The target was photosystem reaction center subunit H from a Clostridiaceae bacterium, possibly just one domain of it. Its site consisted mainly of strands and loops, mixing hydrophobic side chains with charged ones, many of them acidic.

Target sequence: MIKIRDILGLPFIYDDGSKSPGFLKDVIIDINEKQVKAFIAEKKGLRKIITTFGFDDIREIGAGALIVKKHPVYEENENKKYKENGNANKKFSDIDNRKYEIKVYSRNGDDLGFVKDVFFNAQTGHIEAFELSDGLIDDIIEGRKVIPLIGKYEFGEEIIVVGIDAVQEMTSLKRKNGRRTLE

Starting nanobody (VHH): QVQLVESGGGLVQAGGSLRLSCAASGATSGLFLMTWFRQAPGKEREFVAAVSWSSGSTTYLPSVKGRFTISRDNAKNTVYLQMSSLKPEDTAVYYCGGDVRLAGRPYSSKTYWGQGTQVTVSS

In silico complex, binder last:
Amino acid sequence: MIKIRDILGLPFIYDDGSKSPGFLKDVIIDINEKQVKAFIAEKKGLRKIITTFGFDDIREIGAGALIVKKHPVYEENENKKYKENGNANKKFSDIDNRKYEIKVYSRNGDDLGFVKDVFFNAQTGHIEAFELSDGLIDDIIEGRKVIPLIGKYEFGEEIIVVGIDAVQEMTSLKRKNGRRTLE
Amino acid sequence: QVQLVESGGGLVQAGGSLRLSCAASGATSGLFLMTWFRQAPGKEREFVAAVSWSSGSTTYLPSVKGRFTISRDNAKNTVYLQMSSLKPEDTAVYYCGGDVRLAGRPYSSKTYWGQGTQVTVSS
């Protein structure tokens, strides 16, 4: 299970030893389908070069790099494809910078906070959990909560309602050496 | 602070309809989400419907989808729940909820609740 914020800024490496297509700039997700859709590489220079990888193009996500297949058709059109799949596709950066906020409730009306980060399966791209935030002070004192996407839940554009099973399996992250870890 | 007042509850026969209203007043400038929850006697409170204050996007409990419609009137700070094809199992106290962003605090909000309105569906 990989947290998106932990891999932002990692370099891409082609599996054939070609020059790197750059660094991970952003991730495209579909919350309704619970799926990581694409990875956006940026290579800076005189001009920005944007390369988009679908999840099937990822060979491996390691501690220091993303290893990808080289394809001759990674173009701006692939970005348009993911954008054209409608409002379900969101950039992680829009969640991270709070341009797009998603409130989380339990079915019983408990306020669980806002989606702050996304955990996904490295082999499948399935979204497995959300990291939640309920304010800076509560996050520091109790740590941020992680809620698994299990059981019944309802999605809206700005709300997620989770069932009792997910709340019962909810965990807390605590800071350790500047990083949060699961307990 | 924010006050929420529900109205429109009552006694209705199965298959009938009711329209609930919830008016928000007070410091509502940060209002971003309005909800309906319900609690039947001897049961836990359960989510029914939600509407985004800015976008108008809606979410429903599956068992009420197609029978209930949540809507908003931003000018009146009021949310509605149109209930149709009512069943005895819809009998509950219906509570309006409102979420207000706290100024100067990212990812911070406060949820306000109304006192509830009784809906009774006879068989």
């Amino acid at each position: 299970m990989i947290k998106i914020r932990d891999i932002l800024g990692l370099p891409f490496i082609y599996d054939d030893g070609s020059k790197s297509p750059g660094f991970l700039k952003d991730v495209i997700i579909d919350i309704n389908e619970k799926q990581v859709k694409a990875f956006i590489a940026e290579k800076k220079g005189l001009r920005k070069i944007i390369t988009t990888f679908g999840f099937d193009d990822i060979r491996e996500i390691g501690a220091g790099a993303l290893i990808v297949k080289k394809h001759p058709v990674y173009e701006e059109n692939e970005n348009k494809k993911y954008k054209e799949n409608g409002n379900a596709n969101k950039k992680f950066s829009d969640i991270d910078n709070r341009k797009y906020e998603i409130k989380v409730y339990s079915r019983n009306g408990d306020d669980l906070g806002f989606v702050k980060d996304v955990f996904f399966n490295a082999q499948t791209g399935h979204i497995e959990a959300f990291e939640l935030s309920d304010g800076l002070i509560d996050d520091i004192i109790e740590g941020r909560k992680v809620i698994p996407l299990i059981g019944k839940y309802e999605f809206g554009e700005e709300i997620i309602v989770v069932g009792i099973d997910a709340v019962q399996e909810m965990t807390s992250l605590k800071r350790k050496n500047g990083r949060r870890t699961l307990e | 602070q924010v006050q929420l007042v529900e109205s429109g509850g009552g006694l209705v026969q199965a298959g009938g309809s009711l329209r609930l209203s919830c008016a928000a007043s007070g410091a509502t400038s940060g209002l971003f989400l309005m909800t309906w929850f319900r609690q039947a006697p001897g049961k836990e409170r359960e989510f029914v419907a939600a509407v985004s204050w800015s976008s108008g996007s809606t979410t429903y409990l599956p068992s009420v989808k197609g029978r209930f419609t949540i809507s908003r009137d931003n000018a009146k700070n009021t949310v509605y729940l149109q209930m149709s094809s009512l069943k005895p199992e819809d009998t509950a106290v219906y509570y309006c909820g409102g979420d207000v962003r706290l100024a100067g605090r990212p990812y911070s909000s406060k949820t306000y609740w109304g006192q509830g309105t009784q809906v009774t569906v006879s068989s």

All structures, and all verdicts on whether binding rose, fell or held, were computed rather than measured. Numbering runs sequentially along each chain and follows no antibody scheme. Each variant was built on and compared with the best design so far, the incumbent.

The first variant combined S57H in CDR2 with Y107G in CDR3. Ser57 had hydrogen-bonded to target Glu157, while Tyr107 had lain against target Arg98, Phe114, Lys116 and Ser133 and bonded to the backbone of Ile95 and Gly135. Introducing the pair was predicted to raise binding, and it became the incumbent. His57 rested on Glu157, Gly107 only grazed the target, and binder Ser108 gained a hydrogen bond to the backbone of target Asp134. Glycine may have let the loop settle differently, but the contacts did not readily explain the gain.

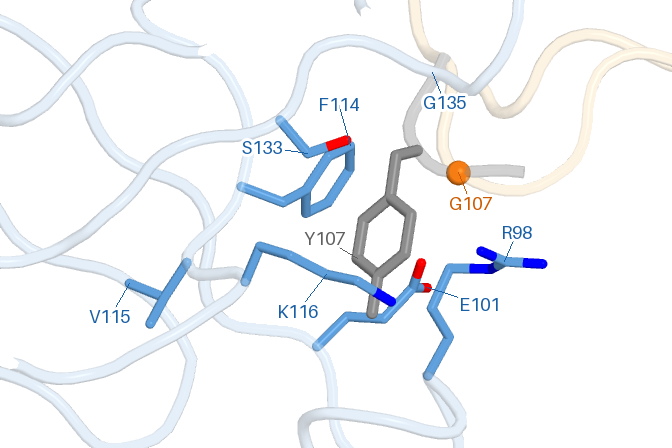
Y107G near target Arg98, Phe114, Lys116 and Ser133, with the old side chain in gray, the new residue in orange and target residues in blue. Only one of the repeated predictions is pictured each time, with dashes for its possible hydrogen bonds; the discussion ignores those that don't recur across predictions.

Next came F32M in CDR1 and R105N in CDR3. Phe32 had leaned on target Phe114, and Arg105 had brushed target Ile137. The modelled binder bound better, so both replacements were carried forward. Met32 kept the Phe114 contact, Asn105 skimmed target Leu136, and binder Asp99 traded its contacts with target Tyr105 for a salt bridge to target Lys103. That pairing may have helped, though neither replacement could be credited alone.

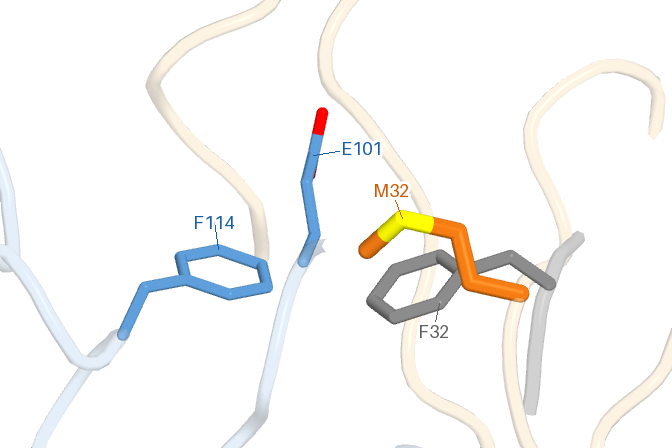
F32M beside target Glu101 and Phe114.

N105H then changed the asparagine that lightly touched target Leu136. Predicted affinity held about steady, and the incumbent stayed. His105 found no consistent partner, suggesting that this marginal contact was worth little.

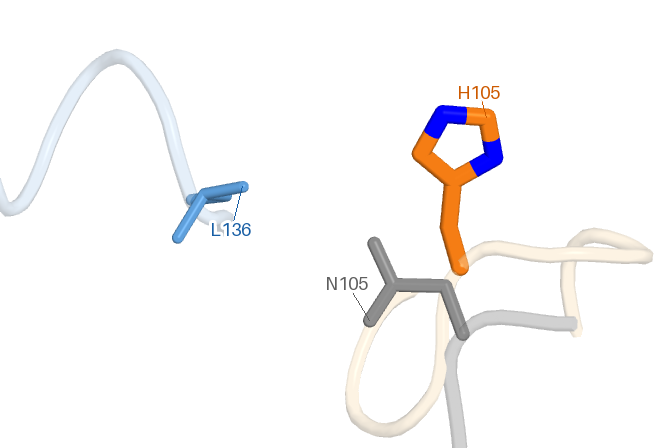
N105H beside target Leu136.

T59P in CDR2 was paired with T111L in CDR3. Thr59 had sat against target Gly156 and Ile159, and Thr111 had hydrogen-bonded to target Tyr105 and Asp111. Computed association was strongly disfavored relative to the incumbent. Pro59 still touched Ile159 and Leu111 still touched Tyr105, but the hydrogen bonds went with Thr111's hydroxyl. Proline also lacks a backbone NH and may have strained its strand, so either replacement could have been responsible.

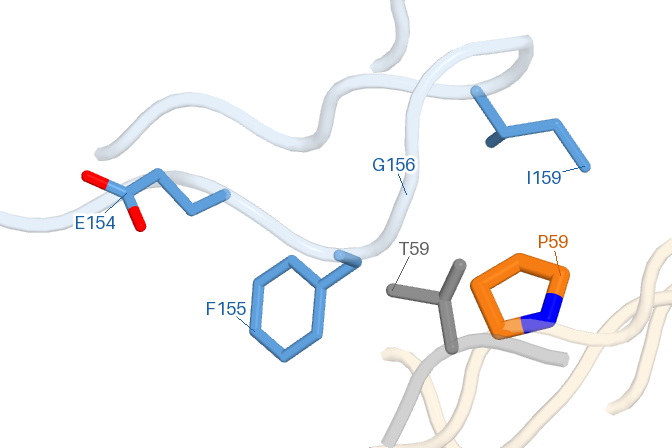
T59P with target Glu154, Phe155, Gly156 and Ile159.

Another variant carried N105F and S109E, both in CDR3. Asn105 had grazed target Leu136, while Ser109 had hydrogen-bonded to target Lys103 and nestled against Phe114. The prediction was a far looser binder. It could not be placed reliably on the target, leaving no new contacts to interpret. Glutamate might seem a natural partner for lysine, but either larger side chain may have crowded the interface.

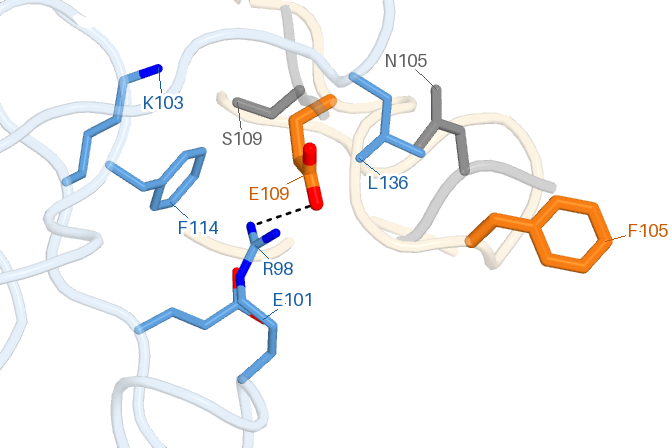
S109E and N105F with target Lys103, Phe114 and Leu136.

M32F and H57S restored two starting residues. Met32 had contacted target Phe114, and His57 had both touched and hydrogen-bonded to target Glu157 in this incumbent's model. With these in place, the target was predicted to be engaged about as well as before, and Met32 and His57 stayed. Phe32 reached target Lys103 and Phe114, Ser57 made only glancing contact, and binder Asp99 returned from target Lys103 to Tyr105. This hinted that the earlier gains owed more to Y107G and R105N, and that the Asp99 salt bridge was optional.

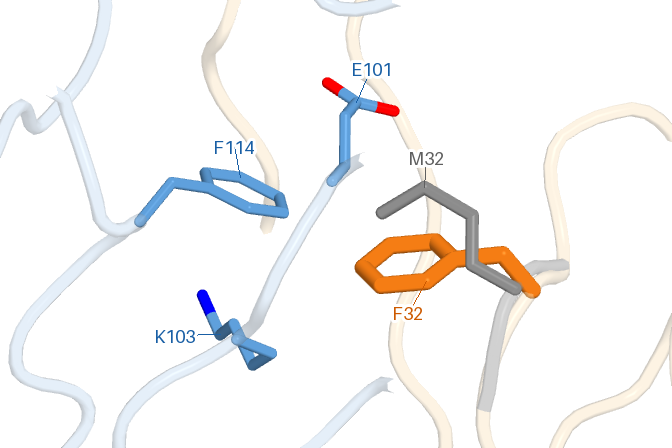
M32F with target Glu101, Lys103 and Phe114.

S52A replaced a CDR2 serine that had touched and hydrogen-bonded to target Glu158. Introducing it raised predicted binding, making this the new incumbent. Ala52 remained against Glu158 without the bond, and no other contacts changed. Burying a hydroxyl means stripping away its water, and perhaps this bond had not repaid that cost, particularly with binder Ser55 also bonding to Glu158.

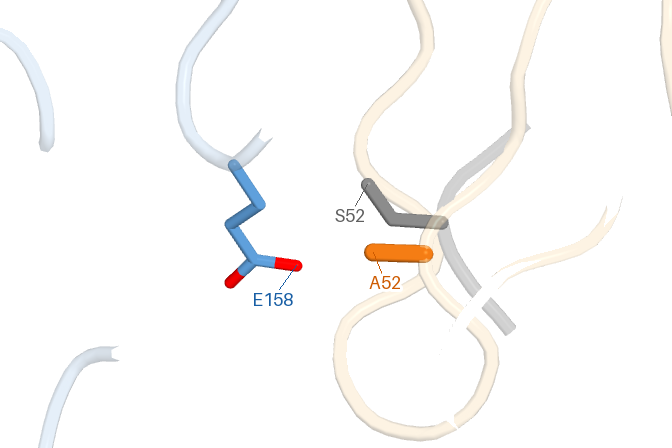
S52A beside target Glu158.

T35L in CDR1 came with A50K in CDR2. Thr35 had lightly touched target Tyr105 and Ile159, and Ala50 had rested on Ile159. By the calculation, this variant bound far worse. Leu35 met Tyr105 and Lys50 formed a salt bridge with target Glu158, but binder Phe47 lost its backbone hydrogen bond to target Arg107. Binder Leu33 and Ala52 also came away from target Ile159 and Glu158, respectively. The added bulk probably disturbed a close fit.

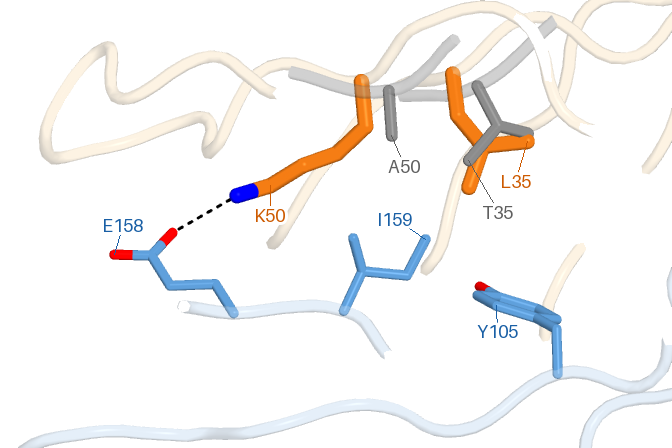
A50K and T35L with target Tyr105, Glu158 and Ile159.

D99S and S108G followed in CDR3. Asp99 had paired with target Lys103 while sitting near the like-charged target Asp111, and Ser108 had skimmed target Phe114, Asp134 and Gly135. Expected affinity was roughly unchanged, so neither was kept. Both new residues made only faint contact, while binder Asn105 gained hydrogen bonds to target Asp138 and the Asp134 backbone, and binder His57 gained one to target Glu158. These, with the relief of repulsion, may have offset the lost salt bridge.

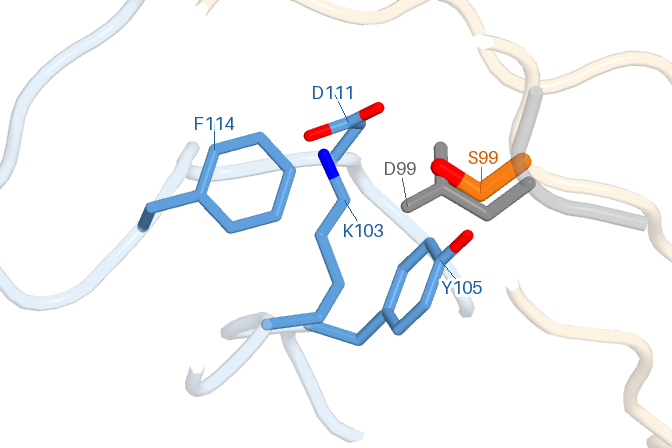
D99S with target Lys103, Tyr105, Asp111 and Phe114.

T59M revisited the threonine lying against target Gly156 and Ile159. Modelled association was on par with the incumbent, which stayed. Met59 spread across target Glu154, Phe155, Ile159 and Val161, but the wider contact may have only just paid for immobilizing a flexible side chain.

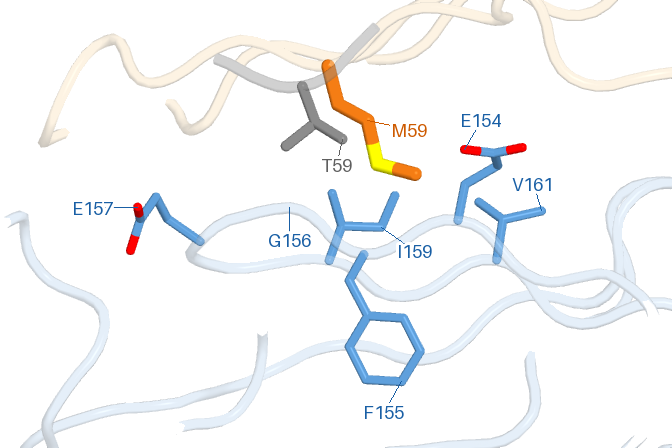
T59M with target Glu154, Phe155, Ile159 and Val161.

R101Y and P106S were tried together in CDR3. Binder Arg101 had formed a salt bridge with target Glu101, and Pro106 had shared a backbone hydrogen bond with target Leu136. The pair was predicted to make a much looser binder. Tyr101 hydrogen-bonded to Glu101 and touched target Phe114, while Ser106 lost the Leu136 bond. Losing the charge, the proline's rigidity or both probably outweighed the new contacts.

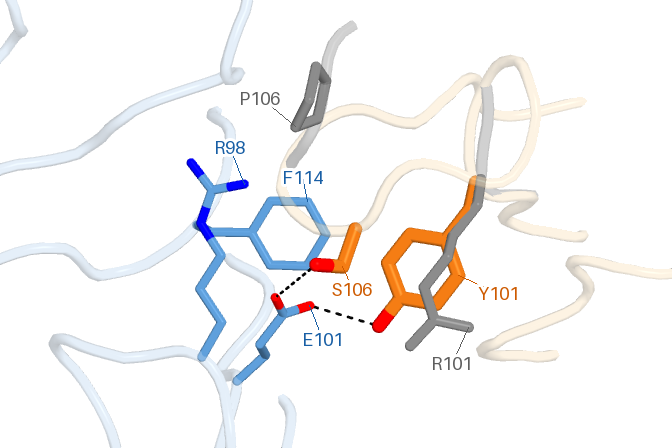
P106S and R101Y near target Arg98, Glu101 and Phe114, with the old binder overlaid on the new pose.

R101I changed only the arginine that paired with target Glu101. With it in place, computed engagement was far worse than the incumbent's, and no dependable binding pose emerged. Isoleucine is short, branched and uncharged, so together with the tyrosine variant this suggested a need for arginine's reach and positive charge.

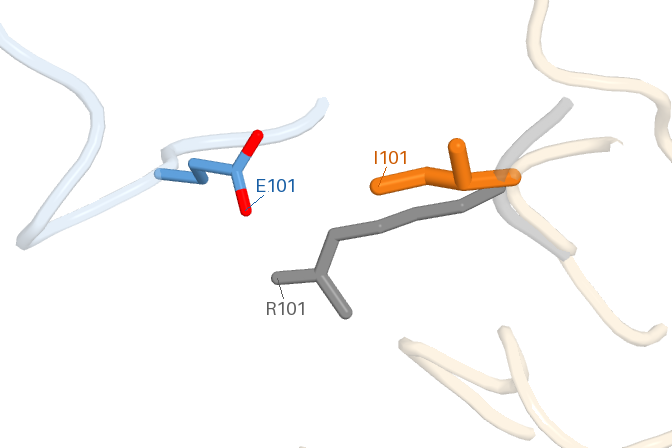
R101I near target Glu101, with the variant overlaid on the earlier design's pose.

Back in CDR2, S55H accompanied H57K. Ser55 had hydrogen-bonded to target Glu158, and His57 had rested on target Glu157. Introducing them lowered predicted binding. His55 kept a bond to Glu158 and Lys57 gained a salt bridge to Glu157, so the local contacts did not explain the drop. One possible cost lay elsewhere, as binder Arg101 now sat near the positively charged target Arg98.

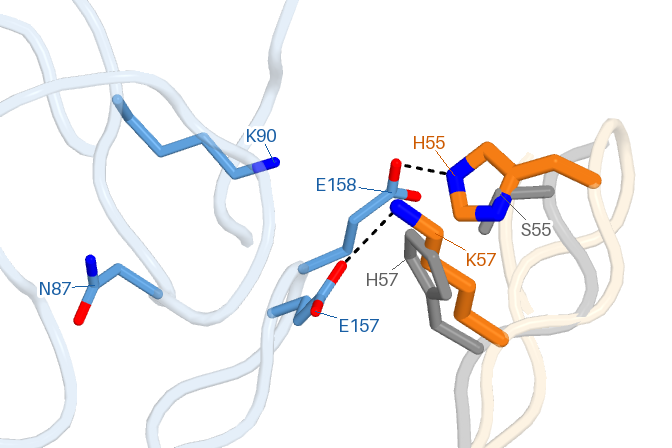
H57K and S55H with target Asn87, Lys90, Glu157 and Glu158.

T59W was combined with N105S. Thr59 had contacted target Gly156 and Ile159, and in this incumbent Asn105 had hydrogen-bonded to the backbone of target Leu136 and Ile137. Expected affinity fell sharply, and the binder's placement was too uncertain to read. Rigid tryptophan may not have fitted where flexible methionine did, or serine may have been too short to reach that backbone.

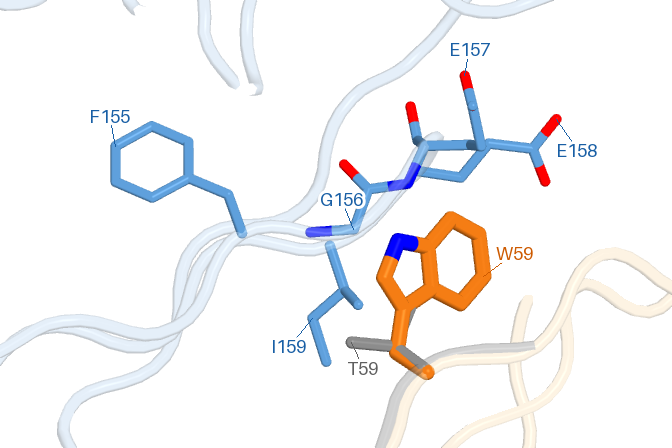
T59W near target Phe155, Gly156 and Ile159, with the variant superimposed on the earlier design's pose.

L33A replaced the CDR1 leucine lying against target Lys103 and Ile159. Association was predicted to be heavily disfavored. Ala33 scarcely reached target Tyr105 and Ile159, and binder Thr111 lost its hydrogen bond and packing with Tyr105. The leucine probably both filled hydrophobic space and steadied neighboring contacts.

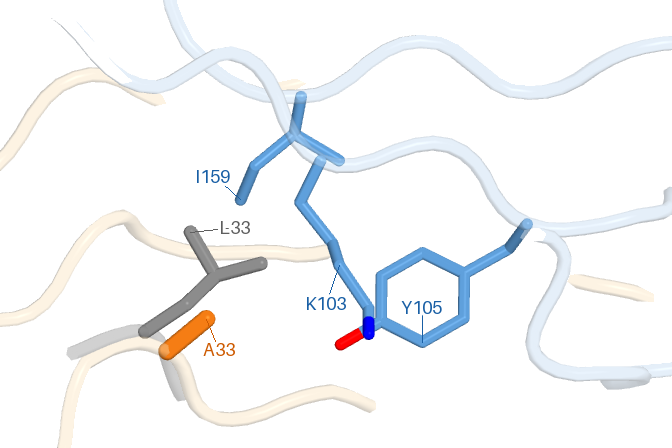
L33A with target Lys103, Tyr105 and Ile159.

The best design overall was the S52A incumbent, carrying F32M, S52A, S57H, R105N and Y107G. It was predicted to bind far better than the start, with moderate confidence in its modelled interface.

Final sequence: QVQLVESGGGLVQAGGSLRLSCAASGATSGLMLMTWFRQAPGKEREFVAAVAWSSGHTTYLPSVKGRFTISRDNAKNTVYLQMSSLKPEDTAVYYCGGDVRLAGNPGSSKTYWGQGTQVTVSS

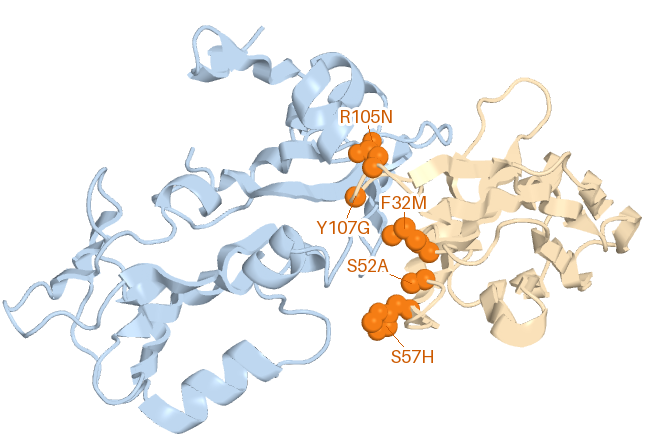
The final complex, with the target in pale blue, the binder in pale orange and side chains that differ from the start as orange spheres.

Against this target, the predictions most clearly favored a substantial hydrophobic side chain at binder position 33, against target Lys103 and Ile159, and arginine at 101, facing target Glu101. They preferred alanine to serine at binder position 52. Paired replacements gave weaker support for a small residue at 50, hydroxyls at 55, 109 and 111, and a CDR3 with Asn105, Pro106 and Gly107. Framework Phe37 and Phe47 also lined the interface around target Arg107 but were never varied.

Binder positions 32, 57 and 99 appeared to allow some latitude, and 59 accepted methionine, although variants containing proline or tryptophan there fared badly. The predictions argued against shrinking Leu33, neutralizing Arg101 or enlarging positions 35 and 50 together. Neither variant that added a lysine salt bridge to target Glu157 or Glu158 was favored over the existing fit.